# Edits to a minibinder against a WGR domain-containing protein

The starting design was a 90-residue minibinder, modelled with a strand and a helix lying against a WGR domain-containing protein from a marine sediment metagenome. Every structure and effect described here came from computational prediction, and none was measured.

Target sequence: MTRLVVCRASETDTGNHYHREGEKRFYVTIIRDTRVGFLLGPYSNHQEAVDHVEHGRKLATGADFWADFDSFGTVSLPAEVSKRTVFGS

Starting design: MKIARIDFRLLDGENILITVTLESGRVVSSTVSLAEFIEKLENGENEIEVDGEKFKISRRTVRAILALIAASEGPGIDVTLFPPAKRLPN

Structure prediction before any mutation:
Amino acid sequence: MTRLVVCRASETDTGNHYHREGEKRFYVTIIRDTRVGFLLGPYSNHQEAVDHVEHGRKLATGADFWADFDSFGTVSLPAEVSKRTVFGS
Amino acid sequence: MKIARIDFRLLDGENILITVTLESGRVVSSTVSLAEFIEKLENGENEIEVDGEKFKISRRTVRAILALIAASEGPGIDVTLFPPAKRLPN
Repeated sequence: MTRLVVCRASETDTGNHYHREGEKRFYVTIIRDTRVGFLLGPYSNHQEAVDHVEHGRKLATGADFWADFDSFGTVSLPAEVSKRTVFGS
Repeated sequence: MKIARIDFRLLDGENILITVTLESGRVVSSTVSLAEFIEKLENGENEIEVDGEKFKISRRTVRAILALIAASEGPGIDVTLFPPAKRLPN
């Protein structure tokens, strides 16, 4: 679990020059117990992230057999927040 | 009735729109106080009420809901949860 769901990244503010009020980025997540792992993203809209959930599920299950028993989903973050994901975009 | 997906969207900093999509394809939604919703789940409630209809959920799903909402940041929380299809082996 922790090997898969933990994104190894420093939270670096990249100083987004062009963010708008309410602008968001969406990510595919895996949820195990109380922990949220970031699998794919960022995406510019909610439906794009939702459309990649099954791809993220397959990648996660391929890397960790036990991911087959987890919840999956999406989250939104402000555009200026940068999250590293396990599998990229 | 089994839940296929739950969506949470923060509307105004205090209220959250909860939308439940069932495996049958039926969709129900309602707006509740975010703080009251979180408090009920944290106090051990194993169900959610959407538009007068109650849906029993597992402790695992309660934890996933709380974790996913907490992981979201910024204006207009907009998250989707797909509950697990399988249970862990005993």

The binder's sixth strand paired with a target strand, with backbone hydrogen bonds from Thr80 to target Thr74 and from Phe82 to target Phe72. Its second helix rested on target Ile31, Thr34, Val36 and Val75. The loop between them reached target Ser76, and the binder's tail lay across target Trp66, Asp68 and Phe69. Each mutant was made from, and compared with, the best design so far, called the working design.

## 1. Positions 7, 67 and 80

For aspartate 7 to leucine, alanine 67 to isoleucine and threonine 80 to asparagine together, predicted binding was far lower. Asp7 had only grazed target His46, helical Ala67 had rested on target Thr34, and Thr80 had hydrogen-bonded to target His46 and Thr74. The mutant could not be placed reliably, and no single edit could be blamed.

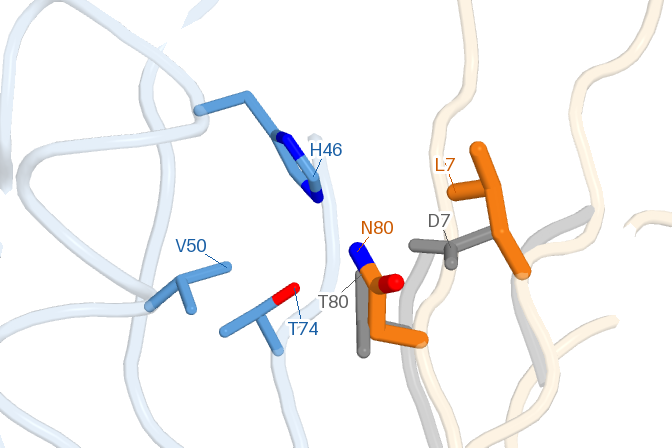
Threonine 80 to asparagine and aspartate 7 to leucine, overlaid on the earlier pose near target His46, Val50 and Thr74, with old side chains gray, new ones orange and target residues blue. In every panel, a dashed line is a polar contact in that particular model; the text goes by what most predictions agree on, which may be fewer bonds.

## 2. Position 83

With proline 83 changed to asparagine, the design was predicted to be a much inferior binder. Pro83, just past the pairing strand, had brushed target Ser71, whereas asparagine made no lasting contact. Binder Phe82 lost its packing on target Phe72 and gained Val50, and binder Glu73 lost its backbone bond to target Ser76. Proline's rigidity may have held the strand in place.

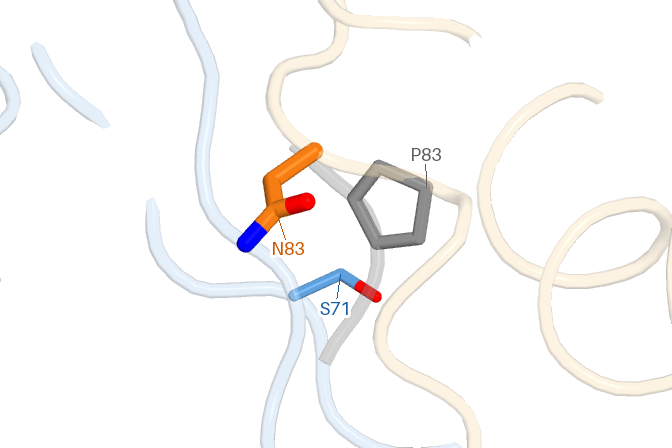
Proline 83 to asparagine, beside target Ser71.

## 3. Position 82

Changing phenylalanine 82 to leucine appeared to impair modelled binding severely. Leucine kept the backbone bond to target Phe72 and the contact with target Val53, but no longer packed against the Phe72 ring. A new salt bridge from binder Asp78 to target Lys24 did not compensate, suggesting that the aromatic packing mattered.

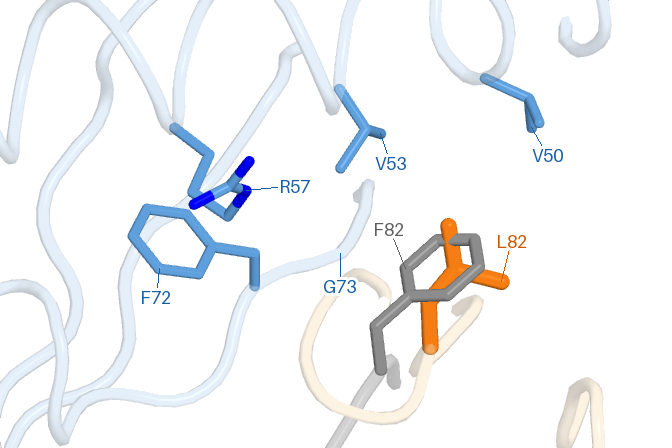
Phenylalanine 82 to leucine, among target Val50, Val53, Arg57 and Phe72.

## 4. Position 81

If tested, leucine 81 to asparagine would be expected to fall far behind the working design. Leu81, in the pairing strand, had lightly touched target Ile31, Ser71, Phe72 and Gly73. The mutant had no dependable pose, perhaps because a small polar amide suited this partly hydrophobic surface poorly.

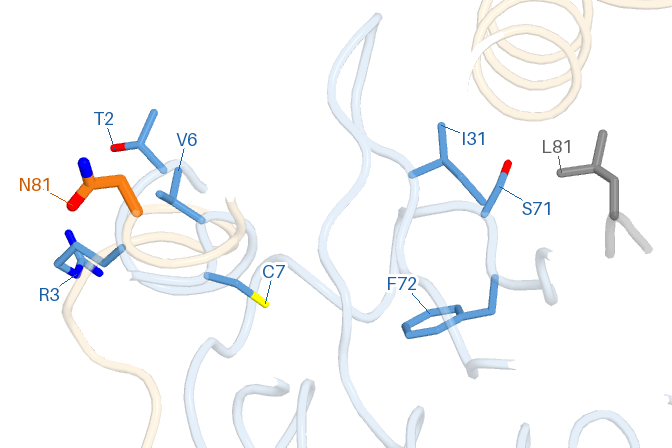
Leucine 81 to asparagine, overlaid on the earlier pose near target Ile31, Ser71 and Phe72.

## 5. Position 73

For glutamate 73 to leucine, computed binding was much lower. Glu73, in the loop after the helix, had made a backbone hydrogen bond to target Ser76 and packed on target Leu77 and Pro78. Leucine held none of these contacts. Since its backbone could have made the same bond, the loop had probably rearranged.

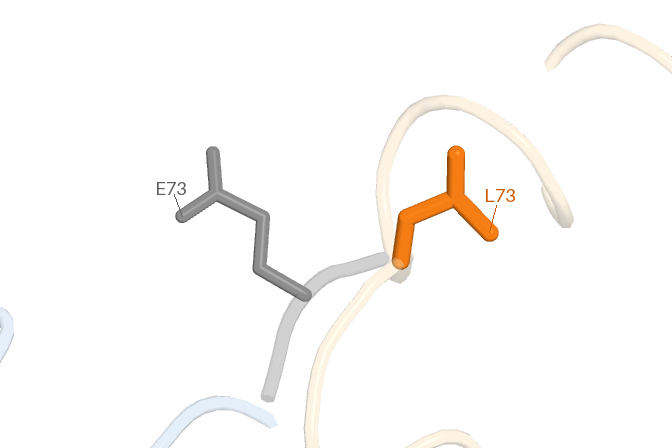
Glutamate 73 to leucine, with the old binder laid onto the new pose and no target residue close enough to draw.

## 6. Position 72

With serine 72 changed to isoleucine, a far poorer binder was predicted. Ser72 had hydrogen-bonded to both the backbone and side chain of target Ser76. Isoleucine made no stable contact, the pose moved, and neighbouring Glu73 lost its own bond to that serine. The branched side chain may have been too bulky for this turn.

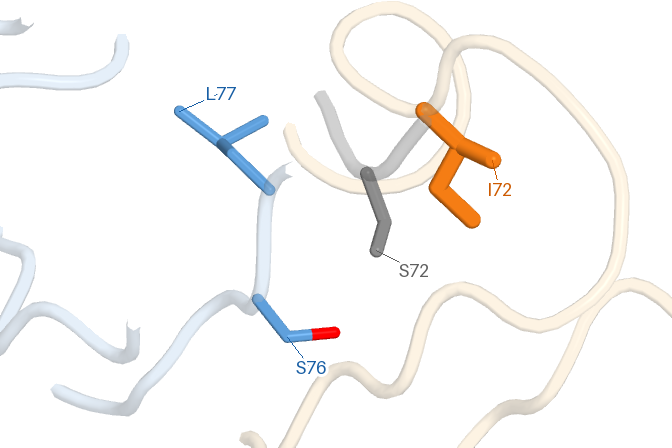
Serine 72 to isoleucine, near target Ser76 and Leu77.

## 7. Position 81

Changing leucine 81 to phenylalanine appeared to improve predicted binding. The ring packed on target Ser71, which leucine had only grazed. In the binder's tail, Pro84 gained contact with target Phe69, while Ala85 and Lys86 formed backbone bonds to target Asp68. The larger hydrophobic side chain plausibly seated the strand's end more firmly. This mutant became the working design.

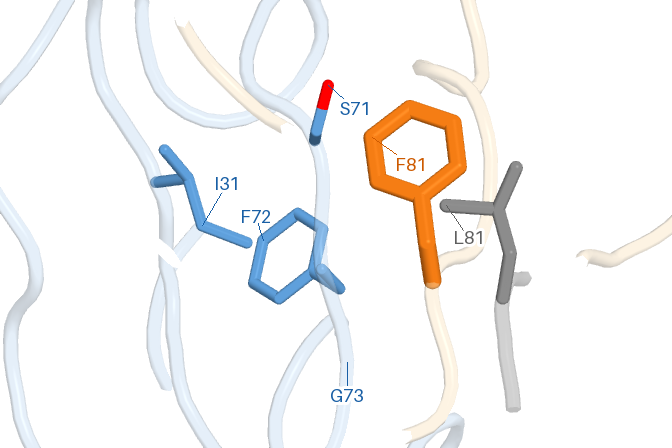
Leucine 81 to phenylalanine, beside target Ile31, Ser71, Phe72 and Gly73.

## 8. Position 82

In a test, phenylalanine 82 to tryptophan would be expected to trail the working design. Tryptophan retained the packing on target Val53 and Phe72 and the backbone bond, but the binder shifted. The contacts did not explain the loss, although the double ring may have needed more room.

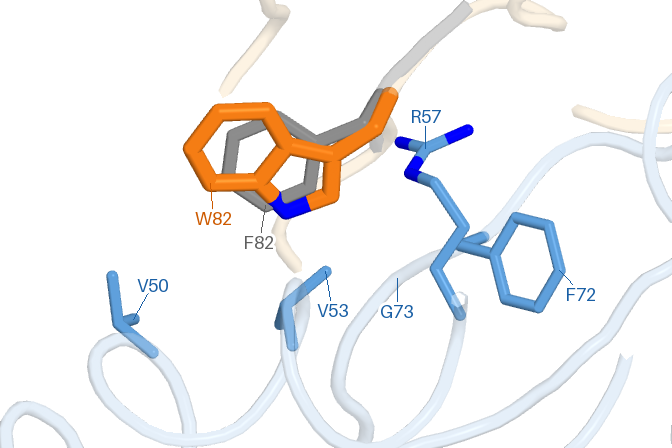
Phenylalanine 82 to tryptophan, among target Val50, Val53, Arg57 and Phe72.

## 9. Position 81

For phenylalanine 81 to arginine, predicted binding was far lower. The ring that had packed on target Ser71 gave way to a flexible, charged chain, and no reliable pose emerged. Together with the asparagine result, this pointed to a hydrophobic preference here.

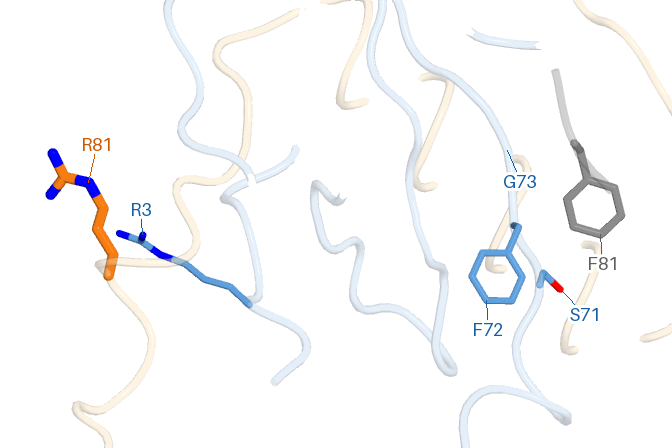
Phenylalanine 81 to arginine, overlaid on the earlier pose near target Arg3, Ser71 and Phe72.

## 10. Position 73

With glutamate 73 changed to lysine, a roughly equivalent binder was predicted. Lysine preserved the backbone bond to target Ser76 and the packing on target Leu77. The sign of the charge therefore seemed unimportant, and a long, polar-tipped side chain may have sufficed where leucine had not. The edit was not kept.

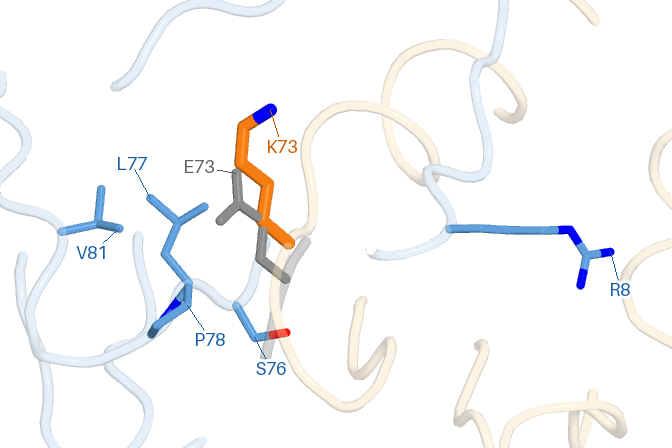
Glutamate 73 to lysine, near target Arg8, Ser76, Leu77 and Pro78.

## 11. Position 67

Changing alanine 67 to tryptophan appeared to weaken modelled binding greatly. Tryptophan still touched target Thr34, but binder Arg63, one helical turn away, lost both its packing on that threonine and its salt bridge to target Asp33. The large ring probably kept the helix from lying close.

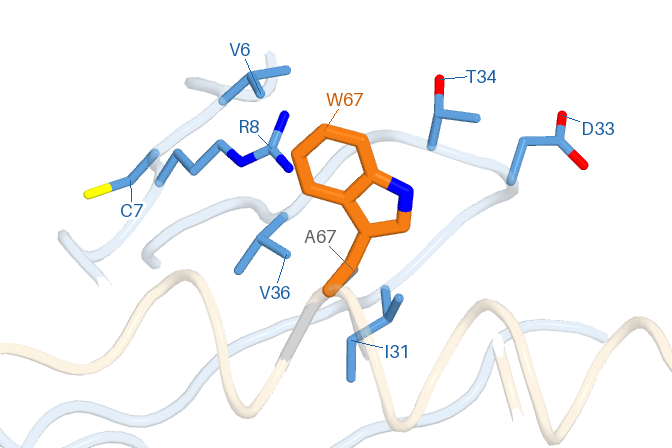
Alanine 67 to tryptophan, near target Ile31, Asp33, Thr34 and Val36.

## 12. Positions 63, 73 and 86

Arginine 63 to tyrosine, glutamate 73 to leucine and lysine 86 to tyrosine were together predicted to finish far behind the working design. The tyrosines gave up salt bridges to target Asp33 and Asp68, respectively. Leu73 touched target Leu77 but lacked the backbone bond to target Ser76, and the pose changed. The leucine had been damaging alone, though its share here could not be separated.

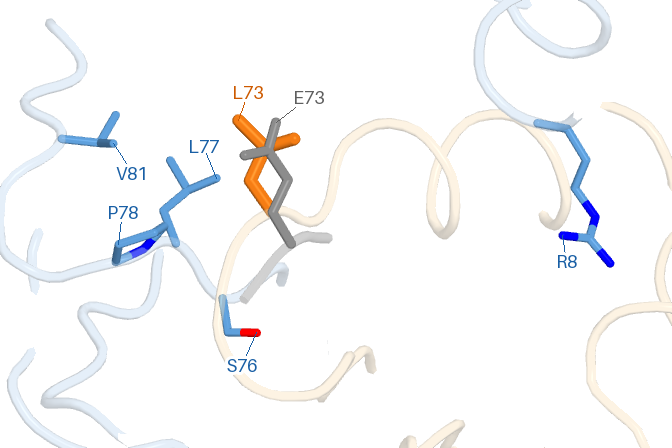
Glutamate 73 to leucine, near target Arg8, Ser76, Leu77 and Pro78.

## 13. Positions 5, 75 and 88

For arginine 5 to alanine, proline 75 to serine and leucine 88 to methionine together, computed binding was lower. Position 5 lost a marginal contact with target Val50, and Met88 packed on target Phe69 as leucine had. Ser75 exchanged proline's contact with target Lys24 for packing on target Leu77 and a hydrogen bond to target Ser76. However, binder Ser72 and Glu73 lost their bonds to the Ser76 backbone. A loosened loop was one possible cause, but no edit was isolated.

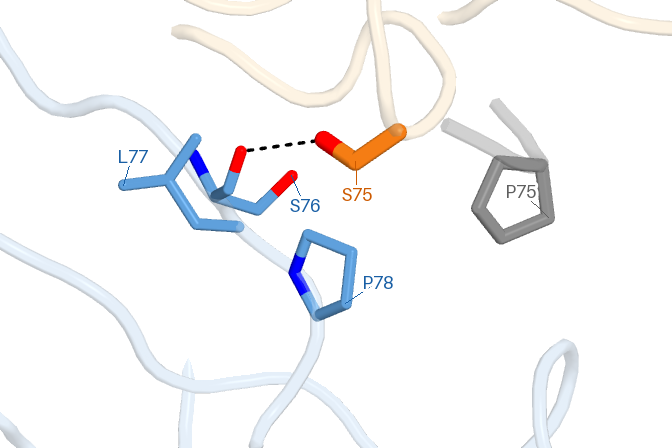
Proline 75 to serine near target Ser76, Leu77 and Pro78, with the old binder laid onto the new pose.

## 14. Position 63

With arginine 63 changed to histidine, the design was predicted to bind about equally well. Histidine only skimmed target Asp33 and Thr34, losing arginine's salt bridge, while binder Arg60 gained one to target Asp70. The original bridge thus seemed dispensable or replaceable, and its loss alone was unlikely to explain mutant 11. Arg63 was retained.

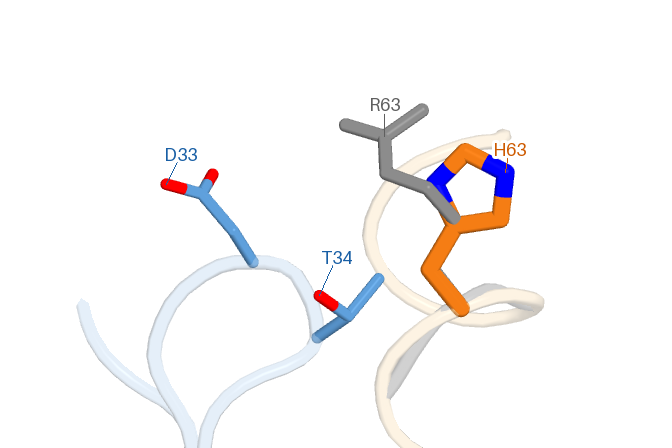
Arginine 63 to histidine near target Asp33 and Thr34, with the old binder laid onto the new pose.

## 15. Position 78

Changing aspartate 78 to isoleucine appeared to strengthen predicted binding. Both residues packed on target Phe26 and His46, but isoleucine added a backbone-to-backbone bond with target Ser76, and binder Leu68 gained contact with target Thr29. A hydrophobic, strand-favouring side chain probably suited this aromatic patch better than a carboxylate. The edit joined Phe81 in the working design.

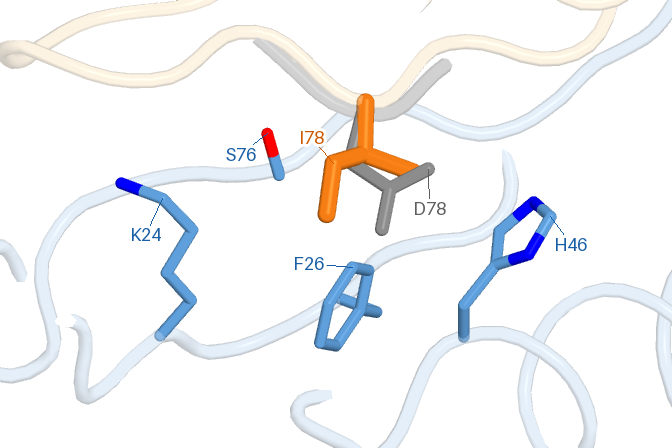
Aspartate 78 to isoleucine, among target Lys24, Phe26, His46 and Ser76.

## 16. Position 82

If tested, phenylalanine 82 to tyrosine would be expected to come out about level with the working design. Tyrosine reproduced the packing on target Val53 and Phe72 and the backbone bond. Given the leucine and tryptophan results, a single aromatic ring seemed the best fit. Phe82 stayed.

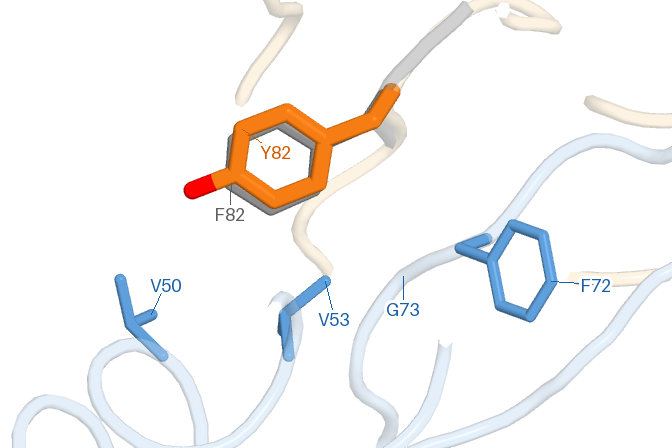
Phenylalanine 82 to tyrosine, among target Val50, Val53, Phe72 and Gly73.

## 17. Positions 72, 77 and 85

For serine 72 to alanine, isoleucine 77 to phenylalanine and alanine 85 to arginine together, predicted binding was higher. Ser72 by now only grazed the target, as did its replacement, and Phe77 lightly touched target Lys24 and Ser76. Arg85 formed a salt bridge with target Glu54 and packed against target Arg57 despite their like charges, while the tail's backbone bonds to target Asp68 were lost. The new bridge may have helped, but credit belonged to the set, and all three edits were carried forward.

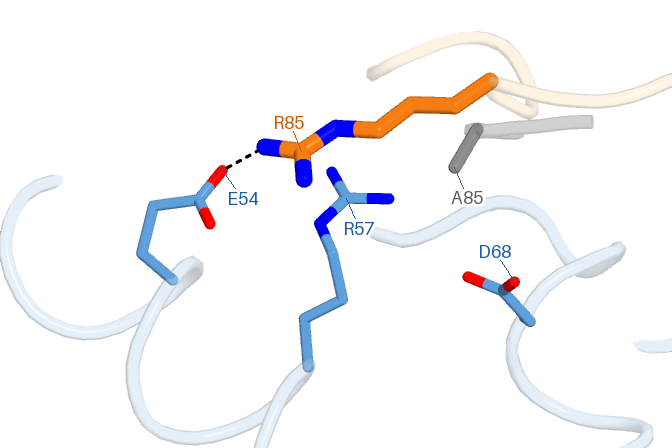
Alanine 85 to arginine, near target Glu54, Arg57 and Asp68.

## 18. Position 68

With leucine 68 changed to isoleucine, an essentially equivalent binder was predicted. This helix position still packed on target Ile31 and Val75, trading target Thr29 for Gly73, while binder Arg60 lost its salt bridge to target Asp70. The patch apparently accepted either aliphatic shape, and Leu68 was kept.

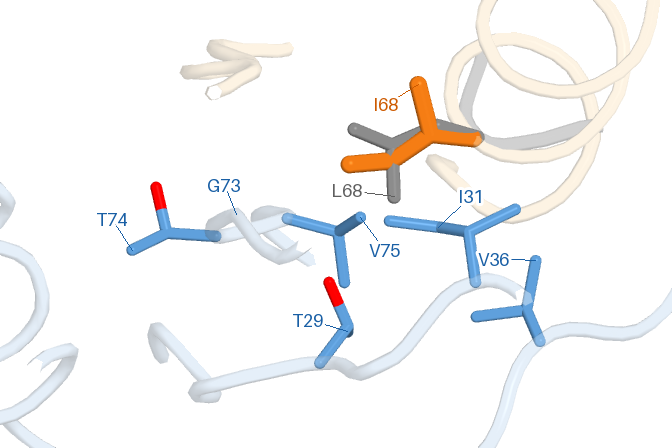
Leucine 68 to isoleucine, among target Thr29, Ile31, Gly73 and Val75.

## The final design and the target's preferences

The best design was mutant 17, which carried Ala72, Phe77, Ile78, Phe81 and Arg85. Its interface was modelled with confidence, and its predicted binding was far better than that of the start.

Final design: MKIARIDFRLLDGENILITVTLESGRVVSSTVSLAEFIEKLENGENEIEVDGEKFKISRRTVRAILALIAAAEGPGFIVTFFPPRKRLPN

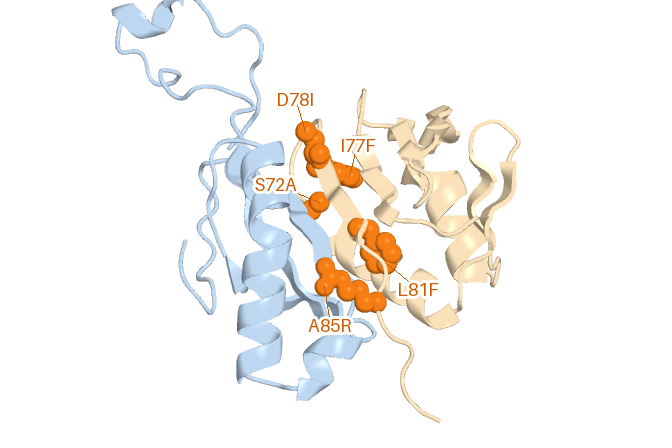
The whole final complex, with the target pale blue, the binder pale orange and side chains that differ from the start shown as orange spheres.

The predictions favoured a binder strand paired with target Phe72, Thr74 and Ser76 and lined with hydrophobic side chains. These were isoleucine at binder position 78 against target Phe26 and His46, phenylalanine at 81 against target Ser71, and phenylalanine or tyrosine at 82 against target Val53 and Phe72. Binder Thr80 bonded to target His46 and Thr74, although it was never varied alone.

In the binder's helix, they favoured a small residue at 67 and leucine or isoleucine at 68, over target Ile31 and Val75. The following loop did best with a small residue at 72 and glutamate or lysine at 73, preserving the backbone bond to target Ser76. The tail was favoured with Pro83 intact, and in the best model it placed Arg85 by target Glu54, Lys86 by target Asp68, and Leu88 and Pro89 on target Trp66 and Phe69.

The predictions argued against bulk at binder positions 67 and 72, leucine at 73, polar or charged residues at 81, leucine or tryptophan at 82, and asparagine in place of the proline at 83.